# A nanobody against a DUF4219 domain-containing protein from Austropuccinia psidii MF-1

Target sequence: MNEKTLEIKDISSIPILDGTNYGHWQMRMKIYLRSRDLLDVCEKSRINDASTSASNRWSKASFEAINIITTRLTERVFREIINSETIENSHLLWSKISEQYASKRAVNRGRV

Starting nanobody: QVKLEESGGGLVQAGRSLRLSCAASEHISDFILMGWFRQAPGKERESVAVINTRLSMISYADSVKGRFTISRDNAKKTLYLQMNSLKPEDTAVYYCAAELRTGIASWSWGQGTQVTVSS

The predicted pose of the binder on its target:
Amino acid sequence: MNEKTLEIKDISSIPILDGTNYGHWQMRMKIYLRSRDLLDVCEKSRINDASTSASNRWSKASFEAINIITTRLTERVFREIINSETIENSHLLWSKISEQYASKRAVNRGRV
Amino acid sequence: QVKLEESGGGLVQAGRSLRLSCAASEHISDFILMGWFRQAPGKERESVAVINTRLSMISYADSVKGRFTISRDNAKKTLYLQMNSLKPEDTAVYYCAAELRTGIASWSWGQGTQVTVSS
């Protein structure tokens, strides 16, 4: 089974999230994660009735995604986002980053 | 300016071991990623072993997994690569490199050390 390795030149193209650049960070991170087949474990929660094999693939991909994401955070963002839950679950990590740093406009909900 | 200096390369017979060292001018905690890279003649430079310094998570290239071990000594500001069961295809210039924690993502590279593995 092939394991994916951090590739320095590809990872470095993703800016470091500092709270002012979420849109740029998110766009490049999604592209990279998708190219590695890691985006689904960030955007979707684990399937509860998955086979043992599917559960193991999810966990491996989840840890790979967390490793990649954490290299692209400032120390301040890392401290705000990483805890006992997000360190073990890429979907929770991804969701917390979105919750904390994405712009929200309740009045302009349909504006995209 | 961060400086990285590799040592420990040389000529070695297949099946033998080498240990590379990389001395850094700064504390390893000042880096985001740090690791070993290699470039064989006519090939692109590839990552060999990289550590995410915040999580202490290590990634190895498939070709070296189980044979190479990255480690560090924070007190000595030194990164190591233990290379066991060396093969002729491990012949390359080995570089130590680190990504700085500062706001502009930038990499510092060592000068490289030659590793040659003979049959």

## The site

The site combined helical target residues, including Ile8, Asn67, Thr70, Thr71, Glu75, Phe78 and Ile87, with loop residues such as Leu6, Ile16 and Arg72. Numbering ran sequentially along each chain, without an antibody scheme. All structures and binding changes were computed, and none was checked by measurement. Each round modified the template, the best design up to that point.

## CDR3 and CDR2 contacts

Round 1 tested R101L in CDR3, where binder Arg101 formed a salt bridge with target Glu75. The substitution was predicted to enhance affinity and entered the template. Leu101 packed against target Ile16, suggesting that a nonpolar contact was worth more here than the ion pair.

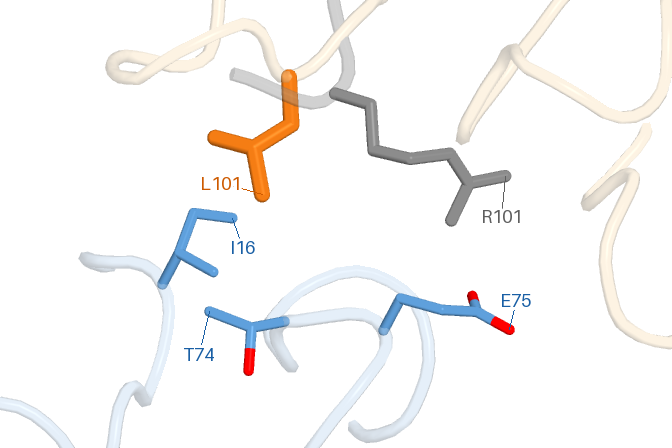
R101L near target Ile16, Thr74 and Glu75, with the old side chain gray, the new one orange and target residues blue. The close-ups each come from a single predicted structure, whose polar contacts are dashed; the description keeps to bonds found in a majority of the models.

Round 2 tested N52S+L55F in CDR2. Binder Asn52 hydrogen-bonded to target Asn67 and Thr70, while Leu55 lay against target Thr70, Phe78 and Ile87. The pair made predicted binding much weaker and was discarded. No reliable complex emerged. Serine may have been too short or phenylalanine too bulky, but their effects could not be separated.

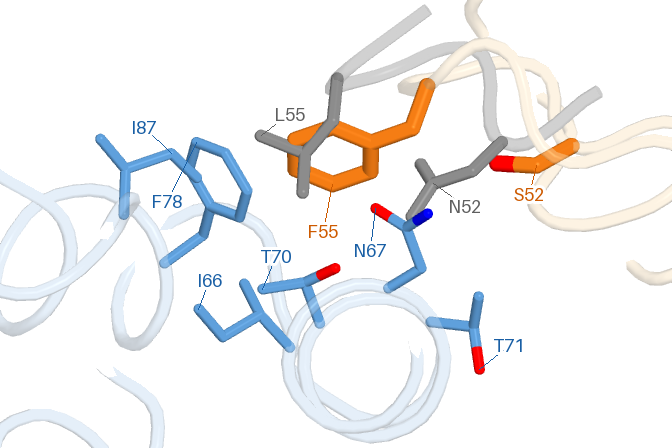
N52S+L55F among target Asn67, Thr70, Phe78 and Ile87.

Round 3 tested V50I+E99R. Binder Val50 had no consistent partner, and Glu99 formed a salt bridge with target Arg72. The variant showed a large predicted affinity loss and was dropped. Its placement was uncertain. Charge repulsion from target Arg72 was a plausible cause, although Ile50 could have contributed.

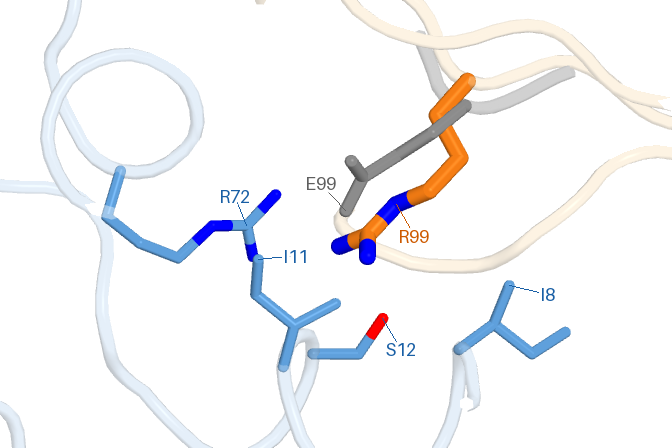
E99R laid onto the template's pose, near target Ile8, Ser12 and Arg72.

Round 4 tested L55R+L101I, replacing the binder leucines that touched target Thr70, Phe78 and Ile87, and target Ile16, respectively. With these substitutions, the binder was predicted to grip far worse, so the template stayed. The model could not settle on a docking position. A charge in a largely nonpolar patch seemed the likelier problem, though it was not tested alone.

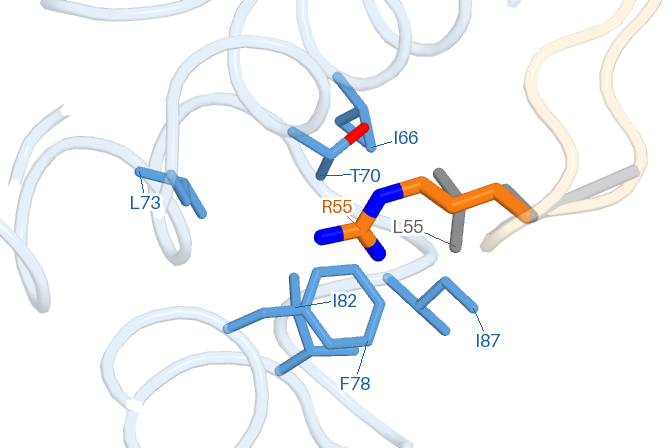
L55R laid onto the template's pose, among target Ile66, Thr70, Phe78 and Ile87.

## The CDR3 flank and binder position 55

Round 5 tested W107F. Binder Trp107 rested on target Ile8 and hydrogen-bonded to Ser12. Compared with the template, the variant lost predicted affinity and was set aside. Phe107 touched both residues without the hydrogen bond, and binder Leu101 and Ala105 left target Ile16. The larger indole may have helped position CDR3.

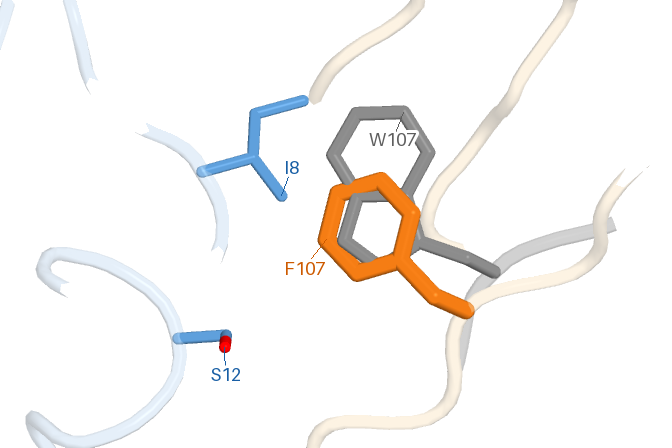
W107F beside target Ile8 and Ser12.

Round 6 tested L55I alone, at the binder leucine contacting target Thr70, Phe78 and Ile87. Predicted binding was stronger, and Ile55 was carried forward. It kept those partners and added target Asn67. Branching closer to the backbone apparently fitted the patch better while preserving hydrophobicity.

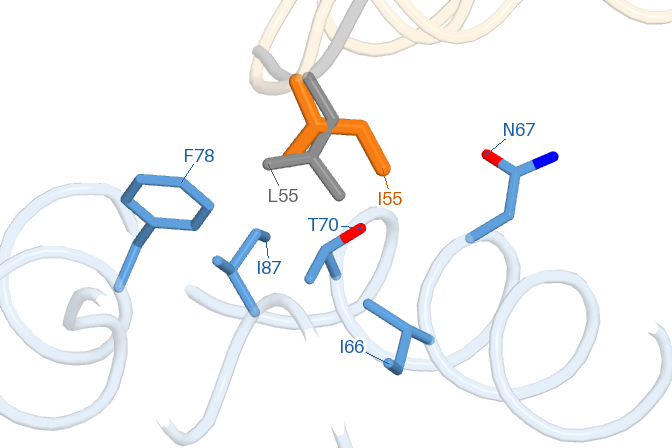
L55I among target Ile66, Asn67, Thr70, Phe78 and Ile87.

Round 7 tested A105L, where binder Ala105 touched target Ile16. The change was predicted to reduce affinity and was not kept. Leu105 found no lasting partner. Binder Arg54 gained a hydrogen bond to the target Thr74 backbone, but binder Leu101 and Trp109 lost target Ile16 and Ile8, respectively. The extra bulk may have displaced CDR3.

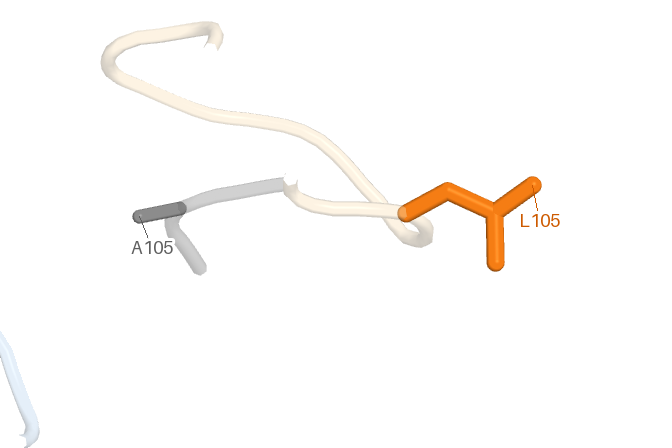
A105L with the old binder laid onto the new pose and no target residue close enough to draw.

Round 8 tested I55K, where binder Ile55 contacted target Asn67, Thr70, Phe78 and Ile87. It made computed binding much weaker, and isoleucine stayed. No dependable binding arrangement was found. This single substitution supported the inference that the patch tolerated positive charge poorly.

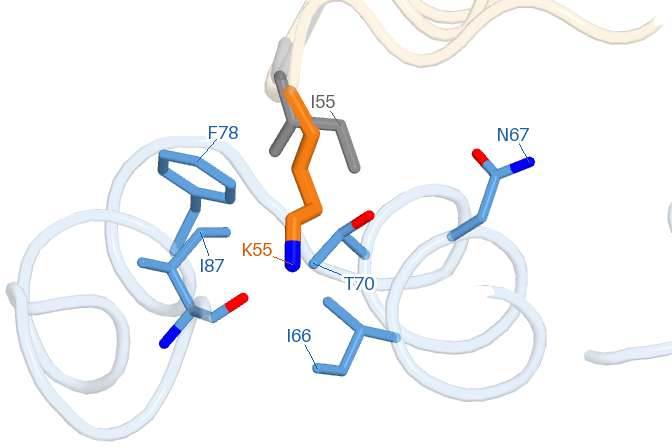
I55K laid onto the template's pose, near target Asn67, Thr70, Phe78 and Ile87.

## Contacts across the three CDRs

Round 9 tested I32V+M57Y. Binder Ile32, in CDR1, touched target Thr71, and Met57 lay against target Phe63 and Asn67. The variant gave a predicted affinity gain and became the template. Both new residues kept the same partners, while binder Leu33 gained target Leu6 and Ile55 lost target Thr70. Aromatic packing against Phe63 may have helped, but neither substitution could be credited individually.

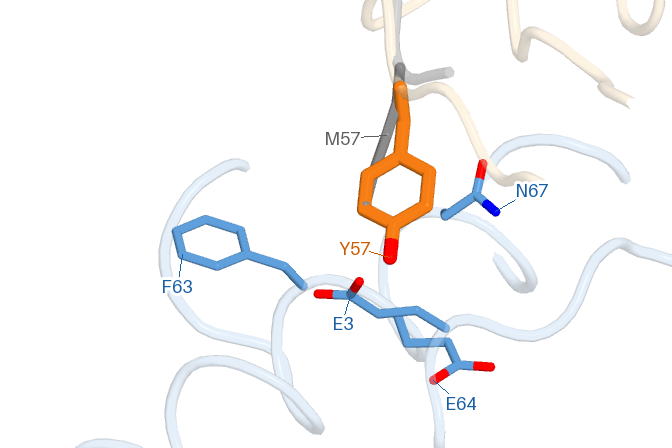
M57Y beside target Glu3, Phe63, Glu64 and Asn67.

Round 10 applied W107F to the new template, where binder Trp107 still contacted target Ile8 and hydrogen-bonded to Ser12. The binder was predicted to grip worse, and tryptophan was retained. Phe107 touched only Ile8. Binder Ile55 regained target Thr70, but Leu101 again lost target Ile16, consistent with the indole supporting the loop.

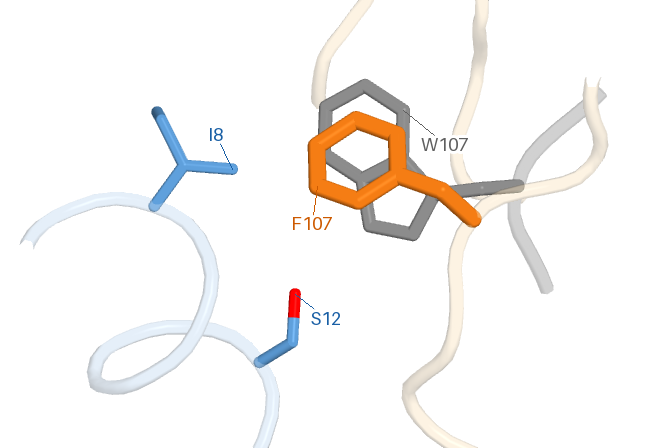
W107F in the updated template, beside target Ile8 and Ser12.

Round 11 tested E99G+L101T, at the binder residues that paired with target Arg72 and packed on target Ile16. Relative to the template, predicted affinity fell sharply, and the pair was rejected. The complex could not be modelled reliably. Loss of charge, added glycine flexibility and reduced hydrophobic surface were all possible causes.

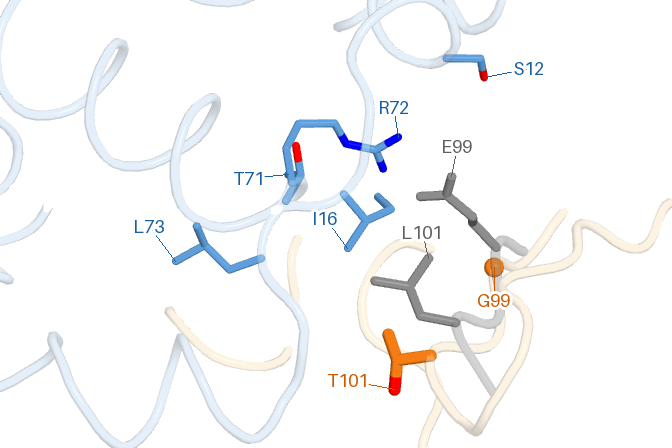
E99G+L101T laid onto the template's pose, near target Ser12, Ile16 and Arg72.

Round 12 tested I55T, with binder Ile55 now against target Ile66, Asn67, Phe78 and Ile87. Predicted binding was much weaker, leaving the template unchanged. Thr55 hydrogen-bonded to target Asn67 and touched Thr70 but missed the hydrophobic residues, and binder Trp109 lost target Ile8. Branching evidently did not suffice without nonpolar bulk.

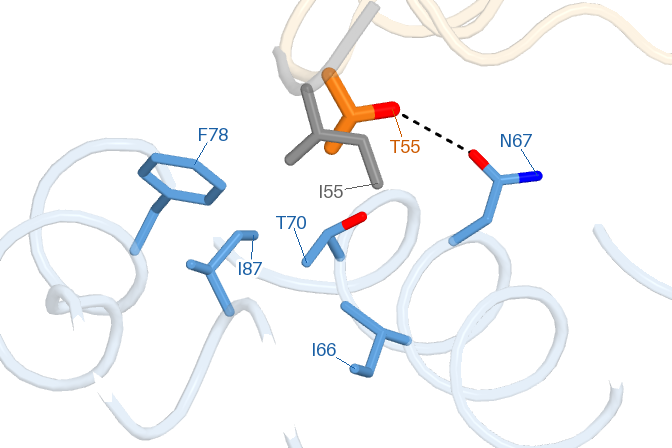
I55T among target Ile66, Asn67, Thr70, Phe78 and Ile87.

## Binder residues near target Ile16 and Arg72

Round 13 tested L101I+I104Q. Binder Leu101 contacted target Ile16, whereas Ile104 had no regular partner. The pair was predicted to enhance affinity and was adopted. Ile101 kept Ile16, Gln104 remained unengaged, and binder Trp107 lost its hydrogen bond to target Ser12. These contacts did not explain the gain, but the result pointed further toward L55R as the liability in round 4.

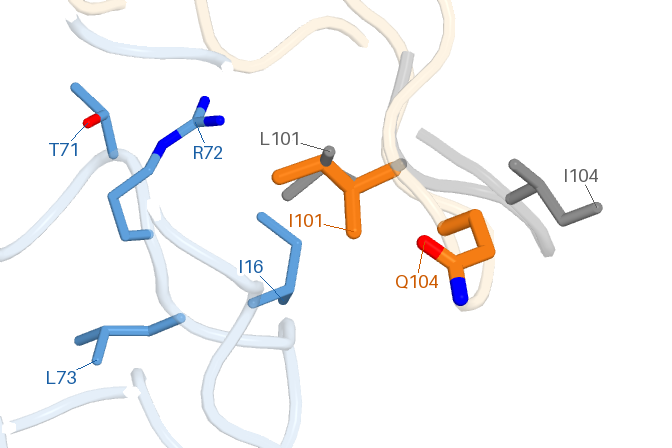
L101I+I104Q near target Ile16, Thr71, Arg72 and Leu73.

Round 14 tested E99D, shortening the binder acid paired with target Arg72. It made predicted binding far weaker and was discarded. The salt bridge survived, but binder Ala105 lost target Ile16, and Lys65 lost a hydrogen bond to the target Glu3 backbone. Reaching Arg72 with a shorter side chain may have strained the fit elsewhere.

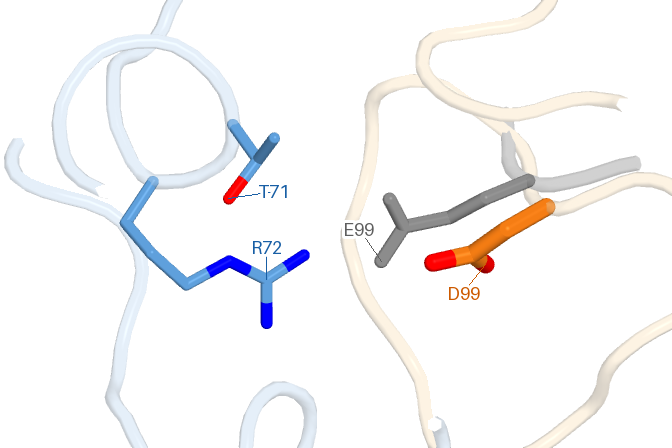
E99D beside target Thr71 and Arg72.

Round 15 tested V50Y+E99Q. Binder Val50 grazed target Leu6, and Glu99 paired with target Arg72. The result was a large predicted affinity loss, and neither substitution was kept. In a shifted pose, Tyr50 touched target Ile11 and hydrogen-bonded to Asn67, while Gln99 touched target Ile16 and hydrogen-bonded to Arg72. Binder Phe37 traded target Ile8 for Asp10 and Ile11, and binder Ser47 lost hydrogen bonds to target Leu6 and Glu7. Tyrosine's bulk, the missing charge or both may have been responsible.

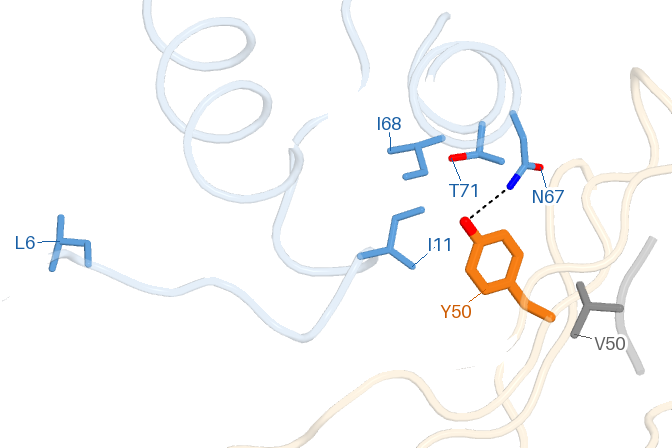
V50Y near target Leu6, Ile11, Asn67 and Thr71.

## CDR1 and CDR2 contacts

Round 16 tested V32A, where binder Val32 rested on target Thr71. The binder was predicted to grip far worse, so valine stayed. Ala32 only brushed target Thr71 and Arg72. Binder Trp107 recovered its bond to target Ser12, but Ile101 and Lys65 lost target Ile16 and Glu3, respectively. A methyl group was probably too small to brace this contact.

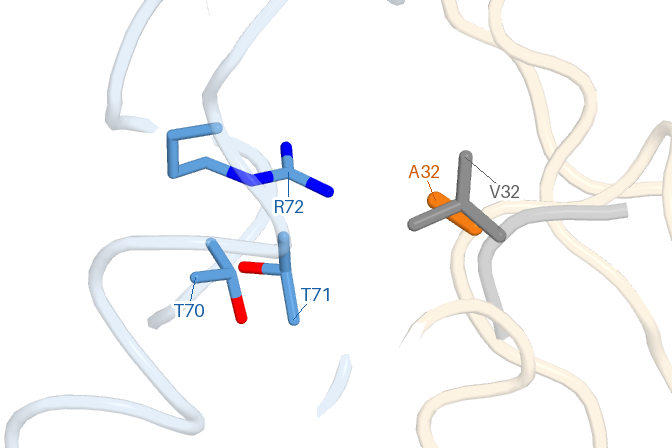
V32A beside target Thr70, Thr71 and Arg72.

Round 17 tested V50L, at the binder valine that lightly touched target Leu6. Against the template, predicted affinity was about the same, and valine was retained. Leu50 packed more fully against Leu6, but that contact apparently offered little net benefit.

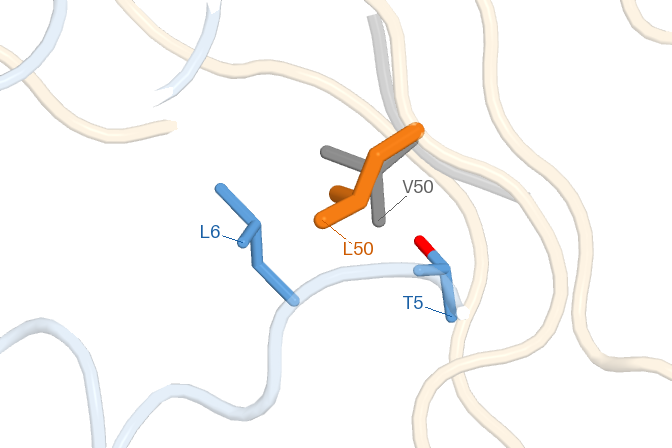
V50L beside target Thr5 and Leu6.

Round 18 tested R54V+Y57L. Binder Arg54 hydrogen-bonded to the backbone of target Thr70 and Leu73, paired with Glu75 and lay against Phe78. Binder Tyr57 covered target Phe63, Glu64 and Asn67. Predicted binding was much weaker, and the pair was dropped. No trustworthy pose remained. Valine could not reproduce arginine's polar network, although losing the aromatic ring may also have mattered.

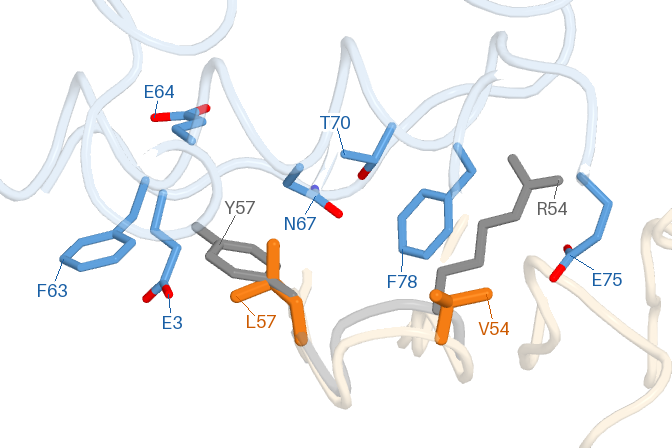
R54V+Y57L laid onto the template's pose, near target Phe63, Asn67, Thr70, Glu75 and Phe78.

## The resulting design

The best design came from round 13 and carried I32V+L55I+M57Y+R101I+I104Q. It had a confidently modelled interface and was predicted to bind far better than the starting nanobody.

Final sequence: QVKLEESGGGLVQAGRSLRLSCAASEHISDFVLMGWFRQAPGKERESVAVINTRISYISYADSVKGRFTISRDNAKKTLYLQMNSLKPEDTAVYYCAAELITGQASWSWGQGTQVTVSS

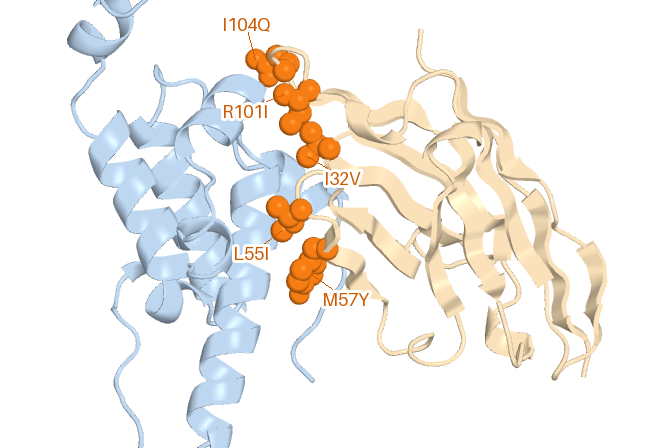
The final complex, with the target pale blue, the binder pale orange and side chains that differ from the start as orange spheres.

## What the target favored

The predictions favored hydrophobic packing around retained polar anchors. Binder position 55 did best with isoleucine against target Ile66, Phe78 and Ile87, and position 101 with an aliphatic residue against target Ile16. Binder position 32 suited valine or isoleucine against target Thr71, and Trp107 outperformed phenylalanine on target Ile8. Binder Tyr57 fitted against target Phe63, though its benefit was never isolated.

Among the anchors, binder Glu99 appeared to need both its charge and its length to engage target Arg72. Binder Asn52 and Arg54 supplied hydrogen bonds around target Thr70, but were replaced only in paired substitutions, so the case for each was less direct.

The predictions argued against charged or small polar residues at binder position 55, shortening position 99, shrinking position 32 to alanine and enlarging Ala105 to leucine. Filling out position 50 with leucine brought no predicted advantage.